Client: A phenylalanine on one of this target's loops sits among side chains from two of the binder's helices. The target is a bacterial DUF4160 domain-containing protein, and the binder is a 94-residue minibinder.

The target sequence: MPTVKNISSPYRFFFYSFDCNEPMHVHVQRERMACKFWLEPIALSKNHGFTSKELNTIREIIYNNRNKIVEAWHEHCGEASRSEN

The starting binder: MSEKEKLKKKAKKYLKIVKELKEKVEDNPDLLIYVEDYGYINILYLLDEMEDSLTYILKNIDSAGDIERYILTMNDYKEFLNEIKKAYEEFKSQ

Modelled complex:
């Protein structure tokens, strides 16, 4: 399961297998709602169904857990993400 | 035909299919499909991601040094598109 672990929230943070072709980002889902945030810098890429208040909450969670999420990205994509730097 | 030219042709084909499926699905924006290893995923969100990803690949493929990851993505997208088509047809038949 390509889910970012150890983030306590109602939201699921995850990666797709094909995400590694793009700059670092994370997908966030709760029920039917989903969104995408870039990580360098943290910025909304797309939103499906979340309110502005929820997006602000999600942005704060991403900010507070950025190192954990970036580490998970590198583990998911392997050495390919690091070589892009 | 070179490997990059074959890959471009496939990416353009899939991009057309993604756009067509988005038009079919947009009246049901909350529809989910089950994808092994991912759980339930919003179909329209996944199609939006595939469209952005294919557009990015087409923009960058000529300058890419290594296209192996793009080839793997095309294989994944073949399966995702098949699953989305099956799920939508099953939804419509109910």
């Amino acid at each position: 399961m390509p889910t970012v672990k150890n983030i306590s929230s109602p939201y699921r943070f995850f990666f797709y297998s094909f995400d590694c072709n793009e700059p670092m980002h994370v997908h966030v889902q709760r029920e039917r709602m989903a969104c995408k945030f870039w990580l360098e810098p943290i910025a909304l890429s797309k939103n499906h169904g979340f309110t502005s208040k929820e997006l602000n909450t999600i942005r704060e969670i991403i900010y507070n857990n950025r190192n954990k999420i970036v580490e998970a990205w590198h583990e998911h994509c392997g050495e390919a993400s690091r070589s892009e730097n | 035909m070179s490997e990059k030219e074959k890959l471009k042709k496939k990416a353009k084909k899939y991009l057309k299919i993604v756009k067509e499926l988005k038009e079919k699905v947009e009246d049901n924006p909350d529809l989910l499909i089950y994808v092994e290893d991912y759980g339930y995923i919003n179909i329209l969100y996944l199609l939006d991601e595939m469209e952005d990803s294919l557009t990015y690949i087409l923009k960058n493929i000529d300058s890419a040094g290594d296209i192996e990851r793009y080839i793997l993505t095309m294989n994944d997208y073949k399966e995702f598109l098949n699953e989305i088509k099956k799920a939508y047809e099953e939804f419509k038949s109910q």

Consultant: That is the target's Phe18. All the structures here are computed, as is every verdict on binding; nothing is measured. Each candidate is compared with the reference, the best design so far, which is initially your starting binder.

Client: What happens with Ile41 to Asp and Asn42 to Glu, on the binder's second strand?

Consultant: Ile41 rests against target Phe14 and Tyr16, and Asn42 hydrogen-bonds to the backbone of target Arg32. Predicted binding is reduced. Asp41 forms a salt bridge with Arg32 and Glu42 bonds to target Gln29, but these polar links probably do not repay the lost hydrophobic contact.

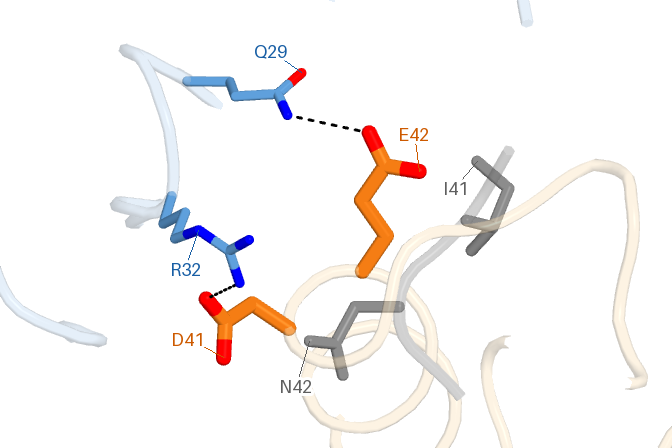
Ile41 to Asp and Asn42 to Glu near target Gln29 and Arg32, with old side chains gray, new ones orange and target residues blue. Each close-up shows one of several predicted models, with close polar atoms joined by dashes; a bond that most other predictions lack is treated as absent in the text.

Client: And Tyr45 to Ile with Phe80 to Ala?

Consultant: Tyr45, in the second helix, lies against target His27, Ala34, Cys35, Lys46 and His48, hydrogen-bonding to His27 and the Cys35 backbone. Phe80, in the third helix, touches target Phe18. Predicted binding is greatly reduced. Ile45 reaches only Ala34 and His48, and Ala80 makes no lasting contact. Either missing ring could be responsible.

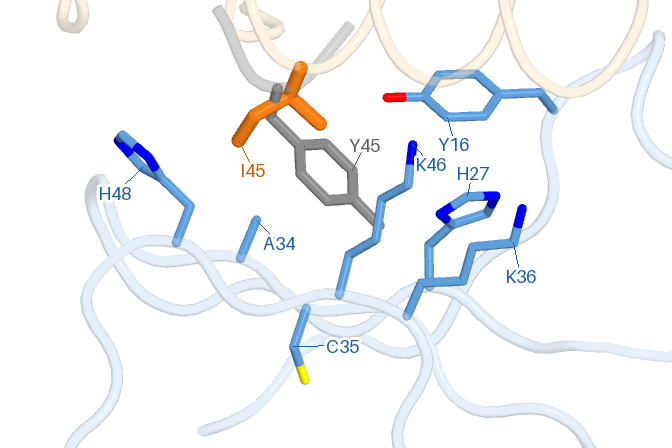
Tyr45 to Ile, with target His27, Ala34, Cys35, Lys46 and His48.

Client: What about Tyr77 to Trp and Phe80 to Tyr?

Consultant: Both third-helix rings lean on target Phe18. This candidate's predicted binding is reduced. The new rings still touch Phe18, so the contacts offer no explanation.

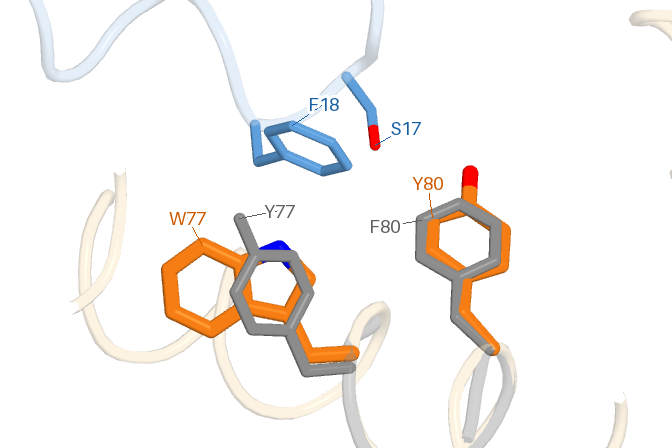
Tyr77 to Trp and Phe80 to Tyr beside target Ser17 and Phe18.

Client: Suppose we combine Leu32 to Val, Glu49 to Phe and Asp52 to Glu.

Consultant: Leu32, on the first strand, touches target Arg32. In the second helix, Glu49 meets target Phe18 and His27 and forms salt bridges with Lys36 and Lys46, though it sits near the acidic Asp19 and Glu22. Asp52 also pairs with target Lys46. Predicted binding is sharply reduced. Val32 loses Arg32, Phe49 lies against Tyr16, Phe18, His27 and Lys36, and Glu52 pairs with Lys36 but approaches Glu22. A large ring may crowd position 49, though the effects cannot be separated.

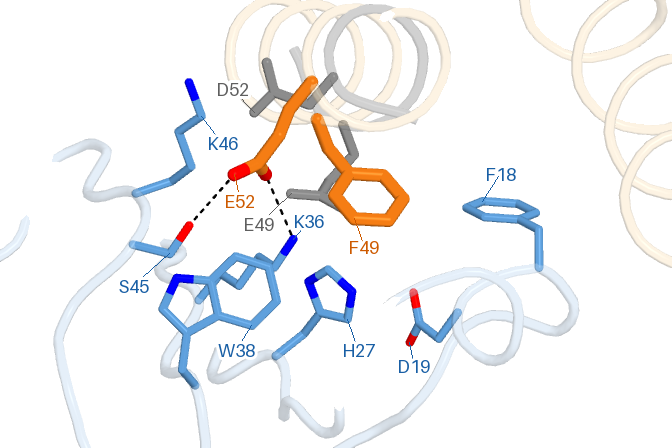
Glu49 to Phe and Asp52 to Glu, with target Phe18, His27, Lys36, Ser45 and Lys46.

Client: How do Asp37 to Gly and Thr73 to Asp fare?

Consultant: Asp37, in a loop, only grazes target Met1 and Pro2. Thr73, in the third helix, touches target Phe18 and hydrogen-bonds to Asn21. Predicted binding is greatly improved, and this becomes the reference. Both new residues keep the old contacts, while binder Met50 now reaches Phe18, Ser53 bonds to its backbone and Glu49 meets target Tyr16. The binder may settle more closely around that loop, but neither substitution can be credited alone.

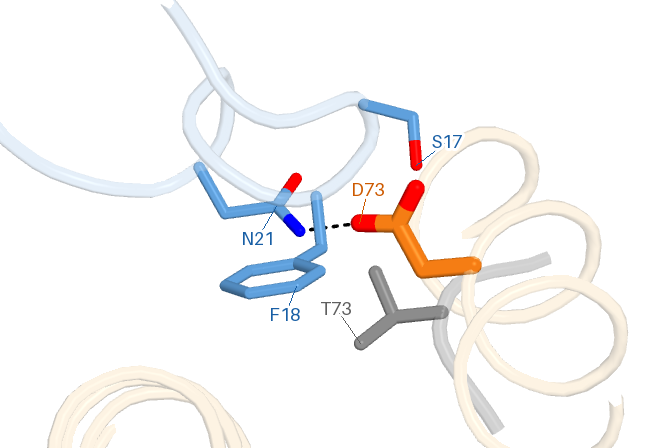
Thr73 to Asp near target Ser17, Phe18 and Asn21.

Client: What do Asp48 to Arg and Asp76 to Gln do?

Consultant: Asp48, in the second helix, hydrogen-bonds with target Lys46 and His48; Asp76, in the third, bonds to target Ser17. Here predicted binding is reduced. Gln76 keeps its bond, but Arg48 hardly reaches either partner. A positive side chain plausibly suits the neighborhood of Lys46 less well.

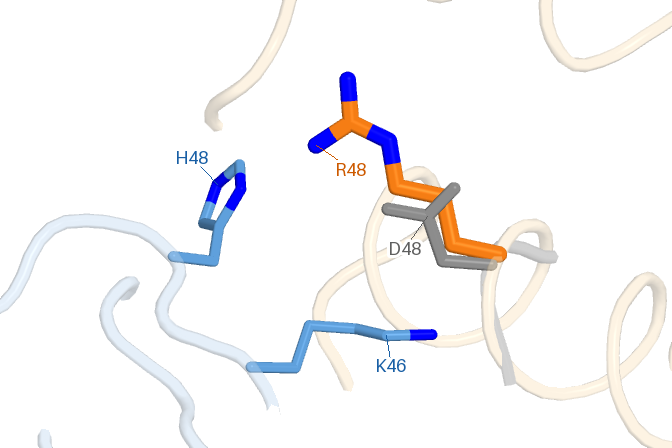
Asp48 to Arg beside target Lys46 and His48.

Client: And Tyr38 to Phe with Met50 to Glu?

Consultant: Tyr38, on the second strand, touches target Pro2 and Tyr16 and hydrogen-bonds with Arg12 and the Ser17 backbone. Met50, in the second helix, lies against target Phe18. Predicted binding is reduced by a wide margin. Lacking the hydroxyl, Phe38 loses the Ser17 bond, and Pro2 slips away too. Glu50 only brushes Tyr16 and Phe18, and a charge is probably unwelcome beside those rings.

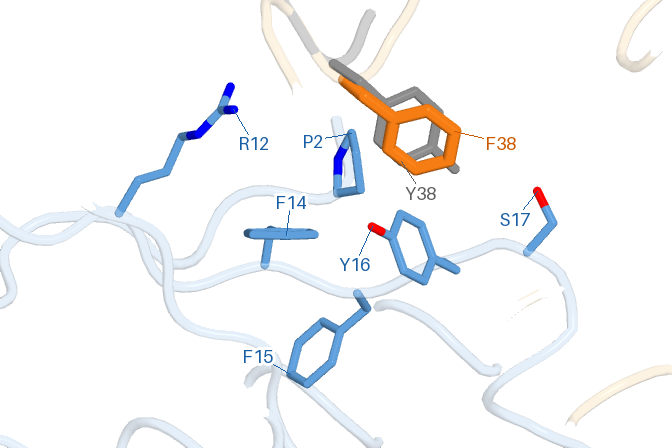
Tyr38 to Phe, with target Pro2, Arg12, Tyr16 and Ser17.

Client: What about Asn42 to Trp and Tyr45 to Thr?

Consultant: Asn42 bonds to the target's Arg32 backbone, and Tyr45 has its broad network around target His27 and Cys35, now including Tyr16. Predicted binding is greatly reduced. Trp42 keeps the bond and leans on Arg32, but Thr45 merely skims Ala34 and His48. Threonine looks too short to replace the tyrosine, although Trp42 may contribute.

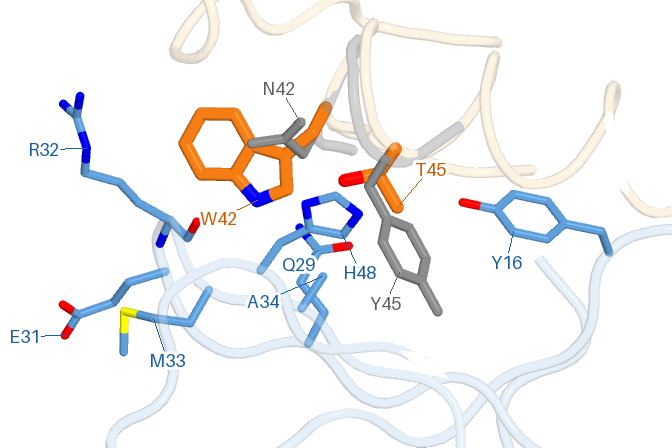
Asn42 to Trp and Tyr45 to Thr near target Arg32, Ala34 and His48.

Client: And Tyr45 to Trp by itself?

Consultant: That replaces the same ring, with its bonds to target His27 and the Cys35 backbone. Predicted binding is again greatly reduced. Trp45 touches only Ala34 and His48 and makes neither bond. This isolates the position and suggests that tyrosine's shape and hydroxyl matter more than aromatic bulk.

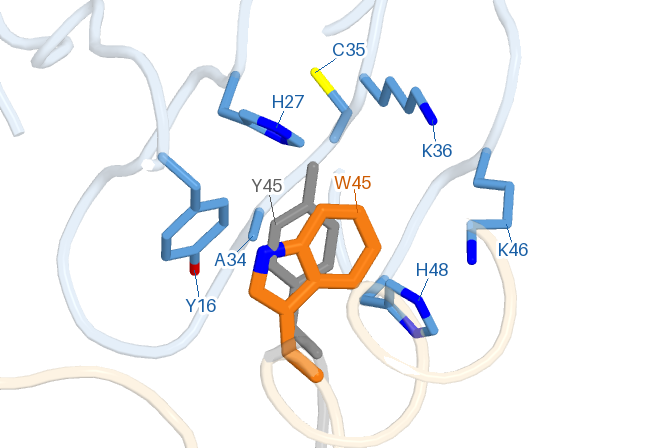
Tyr45 to Trp, with target His27, Ala34, Cys35 and His48.

Client: How about Asn42 to Gln, Tyr56 to His and Tyr70 to Ser?

Consultant: Asn42 holds the target's Arg32 backbone. Tyr56, in the second helix, covers target Asn21, Glu22 and Pro23, and Tyr70, in the third, touches Asn21. The combination leaves predicted binding reduced. Gln42 switches to target His48, while His56 and Ser70 both hydrogen-bond with Asn21, but the Pro23 contact goes. The new bonds may not compensate for less ring surface over the loop.

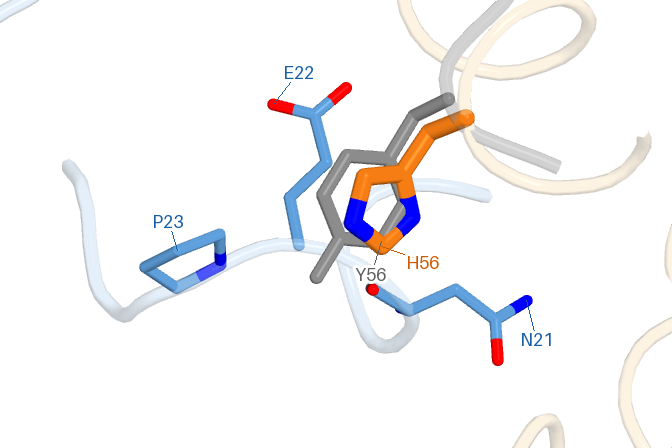
Tyr56 to His beside target Asn21, Glu22 and Pro23.

Client: What does Leu32 to Asn do?

Consultant: The binder's Leu32 lies along the target's Arg32. Predicted binding is reduced. Asn32 scarcely meets the arginine, binder Asn42 loses its bond there, and Leu44 and Tyr45 leave target His48. Leucine's nonpolar bulk probably steadies this edge of the interface.

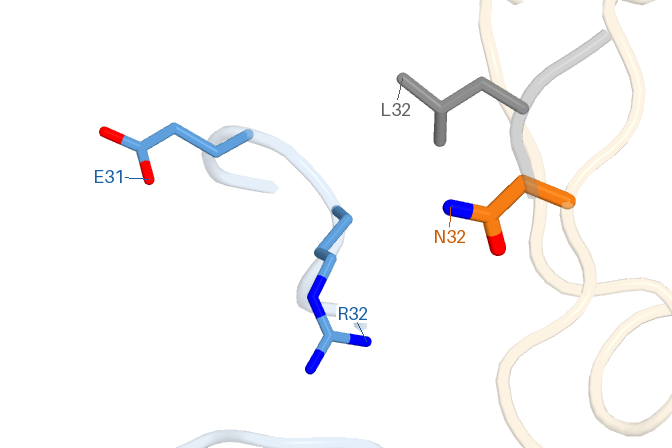
Leu32 to Asn near target Glu31 and Arg32.

Client: And Met50 to Leu?

Consultant: Met50 rests against target Phe18. Predicted binding is improved, so Leu50 joins the reference. It keeps the Phe18 contact, while binder Ile41 regains target Phe14 and Tyr45 leaves target Tyr16. The less flexible leucine may fit the ring better, though the contacts change little.

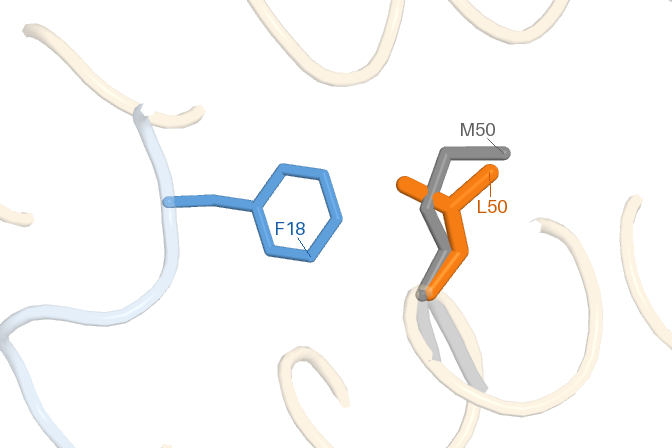
Met50 to Leu beside target Phe18.

Client: What follows from Glu49 to Asp and Asp73 to Lys?

Consultant: Glu49 touches target Tyr16, Phe18 and His27 and pairs with Lys36 and Lys46. Asp73 touches target Phe18 and bonds to Asn21. Predicted binding is strongly reduced. Asp49 bonds to His27 but loses Phe18 and Lys46, while remaining near the target's acids. Lys73 only grazes Ser17 and Asn21. Both withdraw from Phe18, which may explain the result.

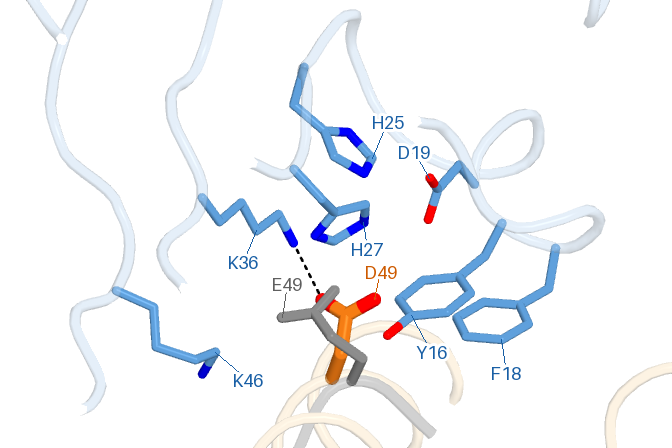
Glu49 to Asp, with target Tyr16, Phe18, Asp19, His27, Lys36 and Lys46.

Client: And Leu46 to Trp with Tyr56 to Glu?

Consultant: Leu46, in the second helix, nestles against target Tyr16 and Phe18, and Tyr56 covers target Asn21 through Pro23. Predicted binding is greatly reduced. The complex cannot be modelled reliably, so there are no new contacts to interpret. Tryptophan might be too large, or glutamate might repel target Glu22.

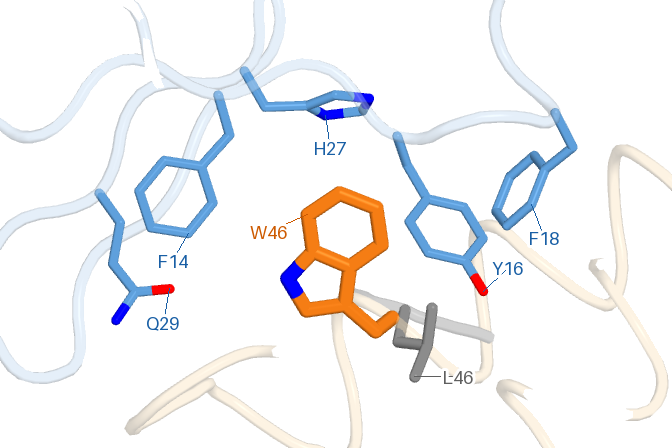
Leu46 to Trp, with target Phe14, Tyr16, Phe18, His27 and Gln29.

Client: What about Leu50 to Ala and Tyr56 to Val?

Consultant: Leu50 touches target Phe18, and Tyr56 spans the same stretch of loop as before. With both shortened, predicted binding is heavily reduced. Ala50 still meets Phe18, but Val56 has no persistent contact. Lost coverage of the loop is a likely cause, though the smaller Ala50 could matter too.

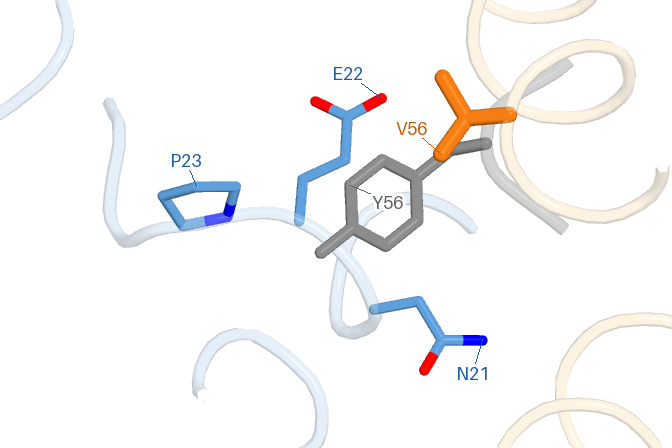
Tyr56 to Val near target Asn21, Glu22 and Pro23.

Client: How do Glu49 to Ala, Leu54 to Ile and Tyr77 to Trp fare?

Consultant: Glu49 pairs with target Lys36 and Lys46, close to Asp19 and Glu22. Leu54, in the second helix, has no regular target partner, and Tyr77 touches target Phe18. Predicted binding is improved, making this the reference. Ala49 fits against Tyr16 and Phe18, Trp77 keeps Phe18, and Ile54 stays off the interface. Binder Tyr45 gains a bond to the target's Lys36 backbone. Removing a charge near the target's acids may outweigh the lost salt bridges, but no substitution is isolated, and Trp77 also appeared in a losing pair.

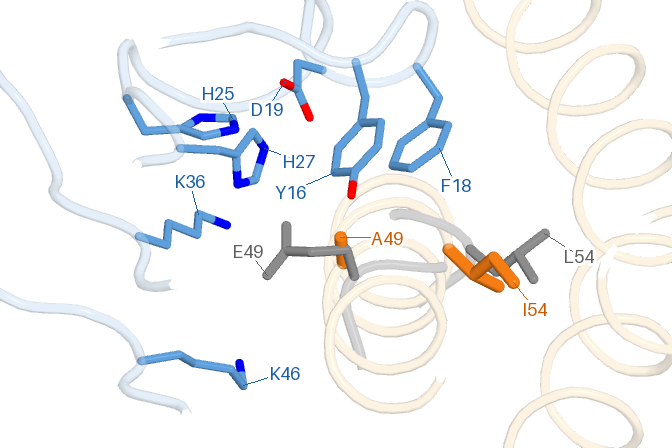
Glu49 to Ala and Leu54 to Ile, with target Tyr16, Phe18, Asp19, Lys36 and Lys46.

Client: Which design is best overall?

Consultant: That one, with predicted binding greatly improved over the start. It carries Asp37 to Gly, Glu49 to Ala, Met50 to Leu, Leu54 to Ile, Thr73 to Asp and Tyr77 to Trp.

Its sequence: MSEKEKLKKKAKKYLKIVKELKEKVEDNPDLLIYVEGYGYINILYLLDALEDSITYILKNIDSAGDIERYILDMNDWKEFLNEIKKAYEEFKSQ

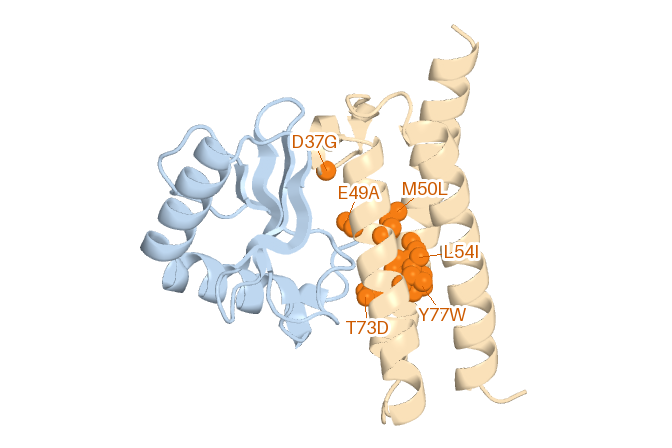
The final complex, with the target pale blue, the binder pale orange and side chains that differ from the start as orange spheres.

Client: So what does this target want from a binder?

Consultant: The predictions favor a largely nonpolar cradle for target Phe18, built from binder Leu46, Ala49, Leu50, Trp77 and Phe80, with Ser53, Asp73 and Asp76 hydrogen-bonding to the same loop. They favor tyrosine at 45 for target His27 and Cys35, and leucine at 32 against target Arg32. With evidence only from combined substitutions, they also favor tyrosines at 38 and 56, a hydrophobic residue at 41, and aspartates at 48 and 52 near target Lys46.

They argue against tryptophan at 45 and asparagine at 32 and, less certainly, against shrinking 45 or 56, bulk at 46 or 49, acids at 41 or 50, and positive charges at 48 or 73. In these models, a new salt bridge or hydrogen bond is no guarantee of gain, especially when close nonpolar contact is given up for it.